# Fitting a nanobody to an SH3 domain-containing protein

How do you grip a surface where acidic, basic and aromatic side chains sit side by side? Charged groups need partners to replace the water they lose, while rings favor close nonpolar company. That is the problem posed by our target, an SH3 domain-containing protein from Amycolatopsis. All structures here are computed, so read every binding effect as a prediction rather than a measurement.

Target: MRISKTLTAAALTLAAAAATISPALAAPALAPYRVTPWHDARVRQLPTTHSQQVDYVTADNGYDAYCWTHGENIEGNDIWVRQLGDTYKQGYVAAYYLKGGVTGGVGTQCG

Starting nanobody: DVQLQASGGGSVQAGGSLRLSCVASQNISSFMGMGWYRQVPGSQRERVALIGEDSTKYAGSVEGRFTISRDNAKNSIYLQMNNLKPEDSAVYYCRASDDDSYWGQGTQVTVSS

Here is the predicted structure of the unmutated complex.
């Protein structure tokens, strides 16, 4: 009848800290595409010239790009590309300004 | 037509500081963006520091030493260059992006050892 013991395991419990990754530490997902504008253009908050500019792109530079979507028709092309700009803000560039065909060479539609 | 006037270059010893200024002939708040570039003879112009609406970007070789800033009331951007190195010697150009791309005349920066 008696099992004795001496077990004072100091269970230092590790608090399961939910590892909250600070938004400032989260790197953006690697972009599967690289786009090159043939002309300077604005990077817009939404795929329309009626939205705020959030960044810009410079002709002949390369930029990381993620996907394409439909938006305002610019010179016969209603495709906009979600991509980074010169100051690394993300937004939409009208694909009309991009080399590489109607979608700027971006194969994935934004989901 | 946009005119850009760059100034503030000069000669300085390594470790020194310079401040470049670029004044635009029109309101800079409407530009897509502005920035500083530099060129050594025989090389392509390279980006040094870029400024957008609420953001900046630096070349890796100058980050932490150079600071770009903007004063919309004076239609100007600036480049504060600290801890200068001989490899920073170049002609520095300011650029504005609007409907077209506009360049200022260069200002020479010379850093001696």
């Amino acid at each position: 009848m008696r099992i004795s013991k001496t077990l004072t395991a100091a269970a230092l419990t590790l608090a399961a800290a939910a590892a909250t990754i600070s938004p400032a530490l989260a790197a953006p997902a690697l972009a599967p595409y690289r786009v090159t504008p043939w002309h300077d253009a604005r990077v817009r908050q939404l795929p329309t010239t009626h939205s705020q500019q959030v960044d810009y792109v410079t002709a002949d530079n390369g930029y990381d790009a993620y996907c394409w979507t439909h938006g305002e028709n610019i010179e016969g092309n209603d495709i906009w590309v979600r991509q980074l700009g010169d100051t690394y803000k993300q937004g939409y560039v009208a694909a009309y300004y991009l080399k590489g065909g109607v979608t700027g060479g971006v194969g994935t539609q934004c989901g | 037509d946009v005119q850009l006037q760059a100034s503030g270059g000069g000669s300085v010893q390594a470790g020194g500081s310079l401040r470049l200024s670029c004044v635009a002939s029109q309101n800079i708040s409407s530009f897509m963006g502005m920035g500083w570039y530099r060129q050594v003879p025989g090389s392509q112009r390279e980006r040094v520091a870029l400024i957008g609406e609420d953001s900046t970007k630096y070349a890796g070789s100058v980050e932490g030493r150079f600071t770009i800033s903007r004063d919309n009331a004076k239609n100007s951007i600036y480049l504060q260059m600290n801890n200068l190195k001989p490899e920073d010697s170049a002609v520095y150009y300011c650029r504005a992006s609007d409907d077209d791309s506009y360049w200022g005349q260069g200002t020479q920066v010379t850093v001696s050892s």

Numbering runs sequentially along each chain, without an antibody scheme. Every mutation is in the binder, and each variant is compared with the working design, the best one so far.

## G33K

G33, in CDR1, only grazes target Y56. Does G33K weaken the interaction? Yes, the predicted weakening is large, and no reliable bound arrangement emerges. Glycine has no side chain and permits unusual backbone angles, so lysine may cost room or flexibility.

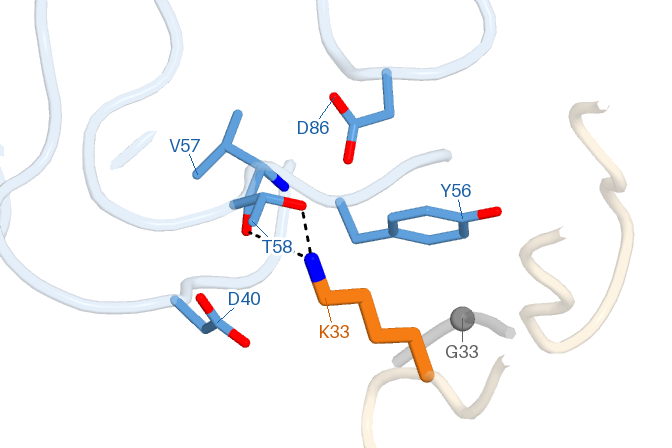
G33K, with the old residue in gray, the new side chain in orange and target D40, Y56 and D86 in blue. Dashes in these pictures mark polar contacts in a single prediction; the discussion ignores those that don't recur across predictions.

## L50F

L50, in CDR2, rests against target D86. Does the L50F variant hold on more tightly? Seemingly not; its predicted grip loosens sharply. The binder has no clear placement, perhaps because a rigid ring fits poorly where leucine sits.

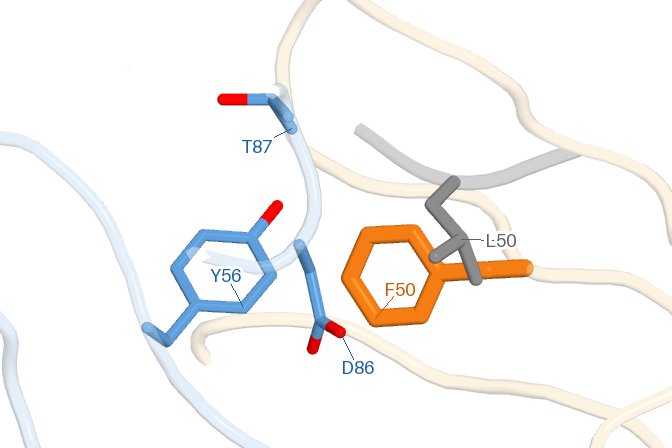
L50F beside target Y56, D86 and T87.

## G52A, D54E and S101P

In CDR2, G52 brushes target Y56 and T87, while D54 has no lasting contact. In CDR3, S101 skims target D40. Might G52A, D54E and S101P make a weaker binder? Not weaker; it is predicted to be much stronger, in fact, and becomes the working design.

A52 now nestles against target Y56, while E54 stays free and P101 still skims target D40. Elsewhere, binder S30 gains a backbone hydrogen bond to target R42, and binder R95 loses its hydrogen bond to target T58. Alanine's methyl may fill a gap beside the ring, and proline may steady its loop, but no mutation can be credited alone.

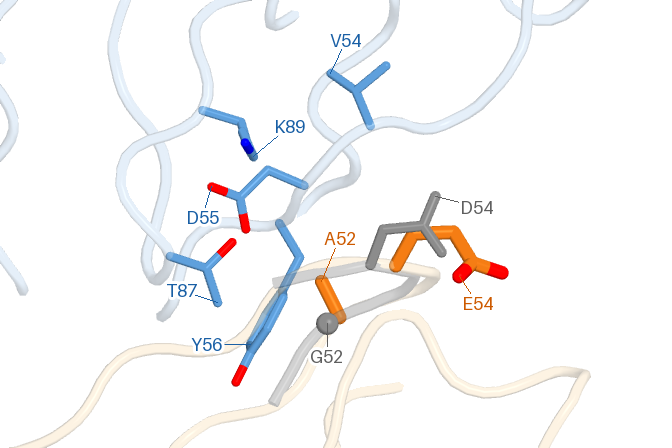
G52A and D54E with target V54, Y56 and T87.

## S97L

S97, in CDR3, hydrogen-bonds to target D40 and lies against target Y56. True or false: S97L changes binding very little. False; predicted binding deteriorates greatly, leaving no dependable complex. Leucine removes a hydroxyl and adds bulk beside a carboxylate, and either could be responsible.

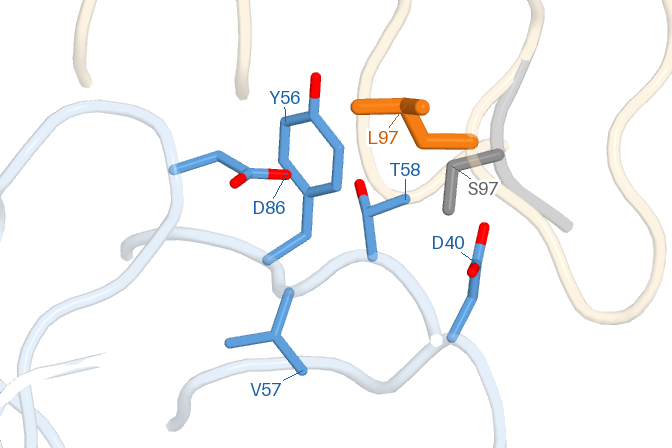
S97L overlaid on the earlier pose, with target D40 and Y56.

## G33M

Binder G33 still sits lightly against target Y56. Does G33M weaken the interaction? Yes, severely, according to the prediction, and the bound position becomes uncertain. Methionine is uncharged, so lysine's charge is unlikely to be the whole difficulty here.

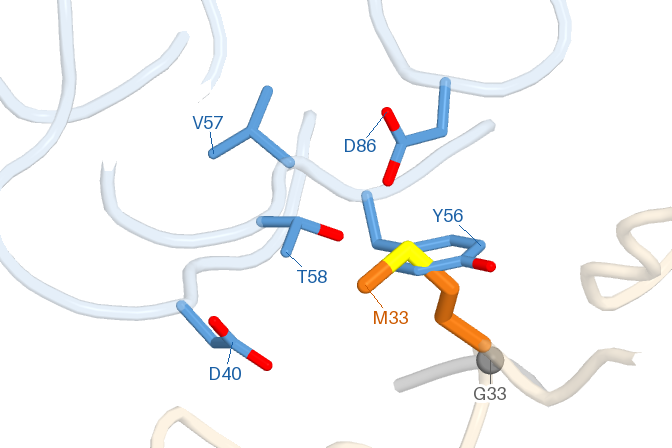
G33M overlaid on the earlier pose, with target D40, Y56 and D86.

## S30D, M32I and S97K

In CDR1, S30 makes its backbone bond to target R42, while M32 lies across target D40, A41, R42 and Y56 and makes a backbone hydrogen bond to target Q53. Binder S97 bonds to target D40. Do S30D, M32I and S97K tighten the hold? Seemingly not; the modelled grip is far looser, with no settled placement. Branching at 32 or crowding at 97 could contribute, but the effects cannot be separated.

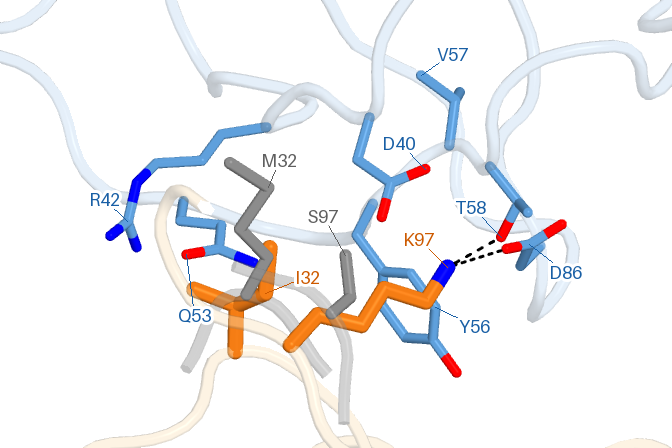
M32I and S97K with target D40, R42, Q53 and Y56.

## E53L, S55L and D99E

In CDR2, E53 has no regular partner, while S55 hydrogen-bonds to target T87 and leans on target K89. In CDR3, D99 makes a backbone hydrogen bond to target H39. Would you expect E53L, S55L and D99E to make a weaker binder? Yes, a much weaker one is predicted.

L53 meets target V54, L55 meets target T87 and K89, and framework R47 gains a hydrogen bond to target N61. However, the serine's bond is gone, and E99 only brushes target H39. The new contacts may not repay the lost polar ones.

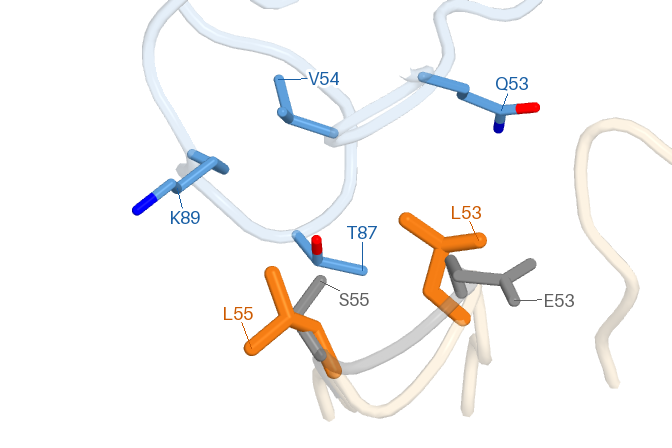
S55L and E53L with target Q53, V54, T87 and K89.

## K57H

K57, in CDR2, lies along target T87 and Y88. True or false: K57H makes little difference. False; predicted binding improves, and the mutation joins the working design. H57 touches the same residues, so the contacts do not explain the gain, though a compact ring may lose less freedom on binding than lysine does.

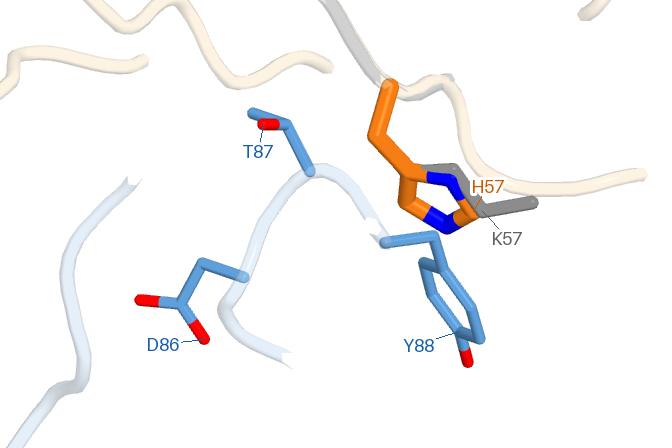
K57H beside target D86, T87 and Y88.

## F31Y, G33P and I51V

In CDR1, F31 grazes target R42 and G33 grazes target Y56; in CDR2, I51 skims target Y56 and T87. Do F31Y, G33P and I51V weaken the interaction? Yes, the computed loss is large, with no trustworthy bound structure. Proline's constrained backbone is a plausible cause, although the two milder mutations may contribute.

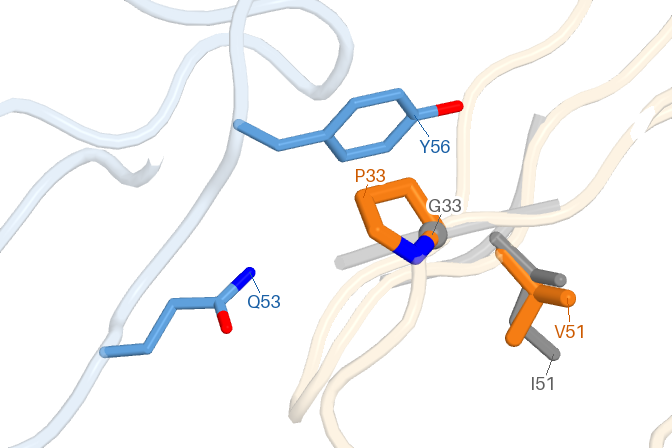
G33P and I51V overlaid on the earlier pose, with target Q53 and Y56.

## M32F, G33F and E54D

Binder M32 spans target D40, A41, R42 and Y56, while binder G33 and E54 lightly touch target Y56 and Q52, respectively. Does the variant with M32F, G33F and E54D hold on more tightly? Seemingly not; its predicted grip slackens greatly, and its placement is unresolved. Two new neighboring rings may overcrowd CDR1.

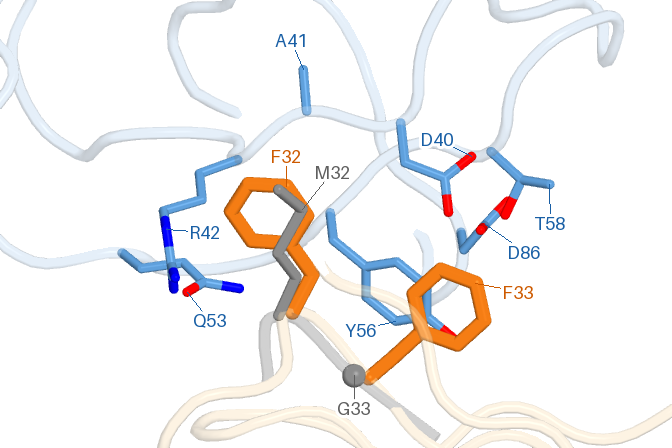
M32F and G33F overlaid on the earlier pose, with target D40, R42 and Y56.

## M32S

M32S alone changes the methionine covering that same target patch. Can you tell whether it makes a weaker binder? Yes, it is predicted to be far weaker, with no well-defined complex. Serine probably cannot cover the surface that methionine's long, pliable chain reaches.

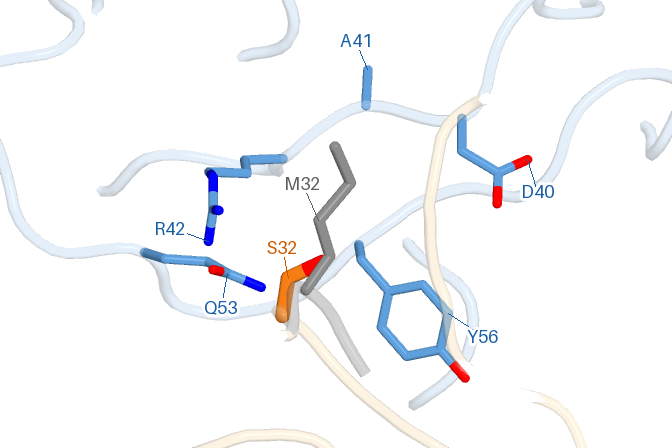
M32S overlaid on the earlier pose, with target D40, A41, R42 and Y56.

## S30T, S55L and P101K

Binder S30 and S55 hydrogen-bond to target R42 and T87, respectively, and binder P101 brushes target D40. True or false: S30T, S55L and P101K leave binding much as it is. False; computed binding deteriorates steeply, and no convincing arrangement appears. Both variants containing S55L fare poorly, which suggests that the hydroxyl matters, though neither isolates it.

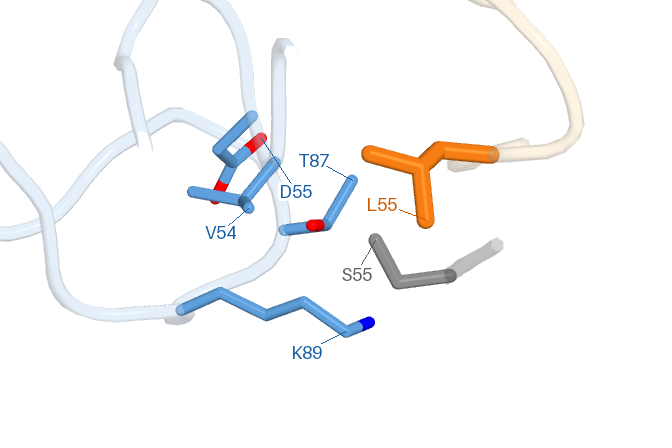
S55L beside target V54, D55, T87 and K89.

## M32G

Besides its side-chain contacts, binder M32 has that backbone bond to target Q53. Does M32G weaken the interaction? Yes, the predicted drop is large, and the binder finds no definite seat. Glycine could still offer a backbone bond, so, as with serine, the missing methionine side chain is the likely cause.

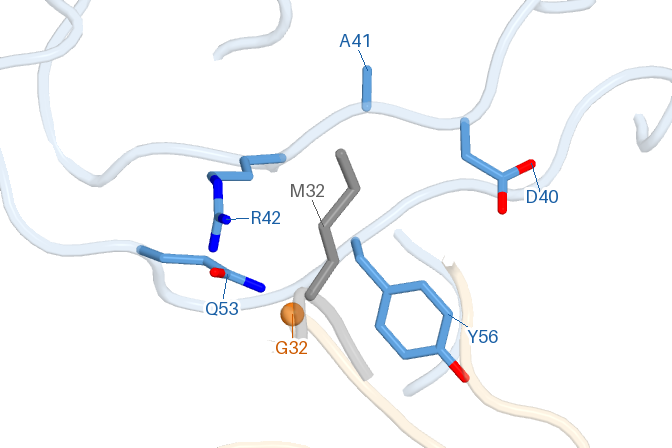
M32G overlaid on the earlier pose, with target R42, Q53 and Y56.

## E53D

In the working design, binder E53 just reaches target Q53. Does the E53D variant hold on more tightly? Seemingly not; its predicted grip stays similar, and E53 is kept. The shorter aspartate has no persistent contact, but there is probably little to lose.

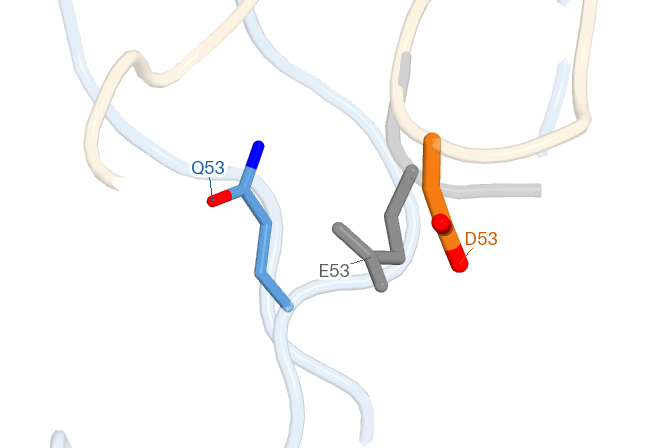
E53D near target Q53.

## E54N

Binder E54 grazes target Q52. Might E54N make a weaker binder? Not weaker, just about equivalent in the prediction, so E54 stays. N54 makes the same glancing contact, suggesting that charge matters little at this edge.

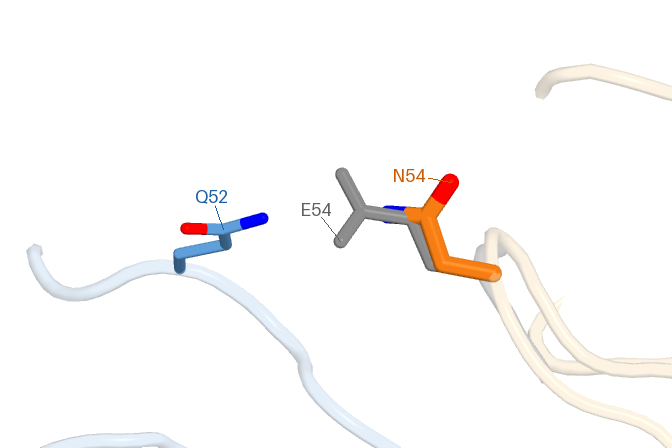
E54N near target Q52.

## T56L, S97R and D99M

T56, in CDR2, skims target T87. Binder S97 engages target D40 and Y56, and binder D99 has its backbone bond to target H39. True or false: T56L, S97R and D99M hardly alter binding. False; modelled binding falls greatly, with no clear docking position. Arginine could in principle pair with target D40, but may be too large for serine's place. The other mutations may share the blame.

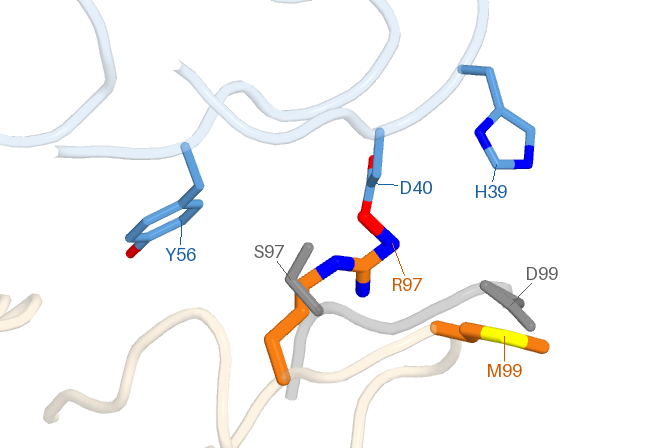
S97R and D99M with target H39, D40 and Y56.

## L50R

Binder L50 rests against acidic target D86. Does L50R weaken the interaction? Yes, it is predicted to, though less drastically than L50F.

R50 still lies against target D86 and hydrogen-bonds to its backbone, without forming a salt bridge. Meanwhile, binder S30 loses its bond to target R42. Framework R47 already pairs with target D86, so a second positive charge may offer little in return for its bulk.

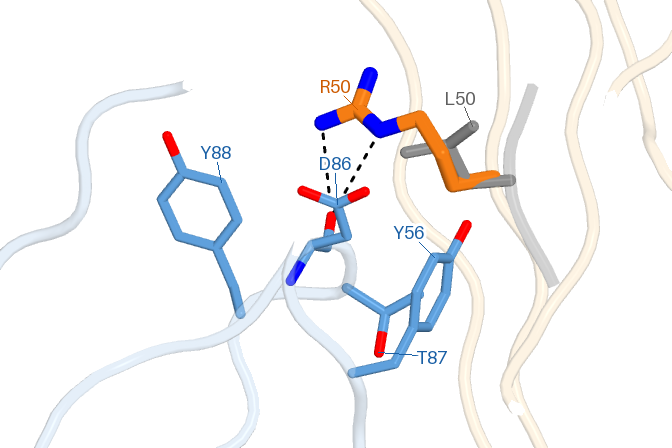
L50R beside target Y56, D86, T87 and Y88.

## F31D, G33I and R95T

Binder F31 and G33 brush target R42 and Y56, respectively, while R95, in CDR3, forms a salt bridge with target D40. Do F31D, G33I and R95T give a tighter hold? Seemingly not; the expected grip is much looser, and no reliable complex emerges. Losing the charge pair and replacing the glycine are both plausible causes.

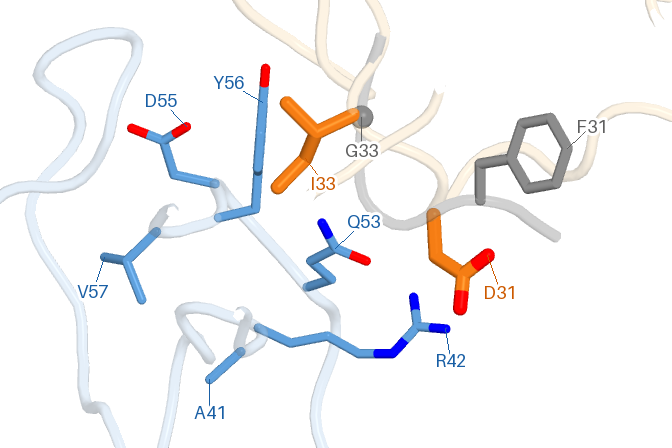
G33I and F31D overlaid on the earlier pose, with target R42, Q53 and Y56.

## S97W

Binder S97 offers its hydroxyl to target D40 while touching target Y56. Would you say S97W makes a weaker binder? Yes, far weaker by prediction, with no settled orientation. Tryptophan can stack with tyrosine, but this result, like S97L, suggests a space suited to something small and polar.

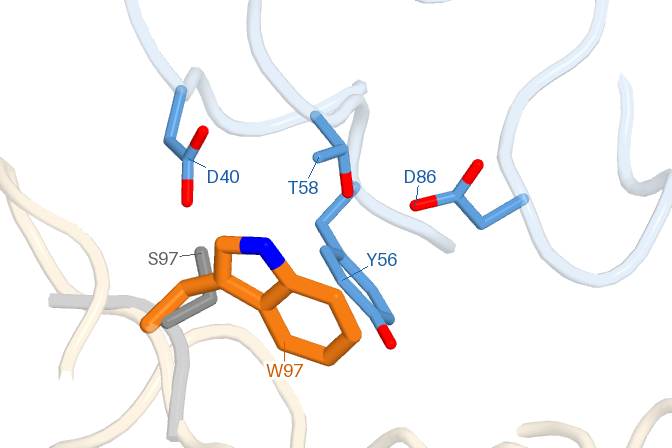
S97W overlaid on the earlier pose, with target D40, Y56, T58 and D86.

## What this target wants from a binder

The best design overall carries G52A, D54E, K57H and S101P, and is predicted to bind far better than the starting nanobody.

Final nanobody: DVQLQASGGGSVQAGGSLRLSCVASQNISSFMGMGWYRQVPGSQRERVALIAEESTHYAGSVEGRFTISRDNAKNSIYLQMNNLKPEDSAVYYCRASDDDPYWGQGTQVTVSS

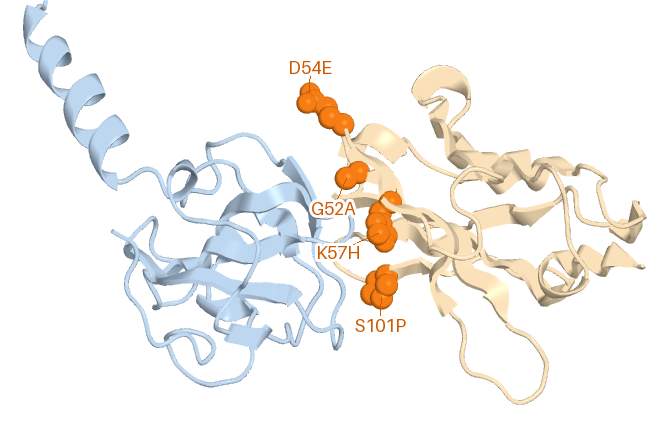
The final complex, with the target pale blue, the binder pale orange and side chains that differ from the start as orange spheres.

The predictions favor a close fit around target Y56. On the binder, that means a long, flexible methionine at 32, glycine at 33, a small alanine at 52 and a serine at 97 that also bonds to target D40. Along target D86 to K89, they favor binder leucine at 50, histidine over lysine at 57 and probably a hydrogen-bonding serine at 55.

Binder R47 and R95 supply salt bridges to target D86 and D40, while binder S30, M34 and D99 make backbone hydrogen bonds to target R42, Y56 and H39, respectively. Binder positions 53 and 54 tolerate the conservative polar changes tried.

The predictions argue against shortening binder M32, enlarging binder G33 or S97, and putting phenylalanine or arginine at 50. A residue that makes little contact, as the glycine at 33 shows, is not necessarily free to change.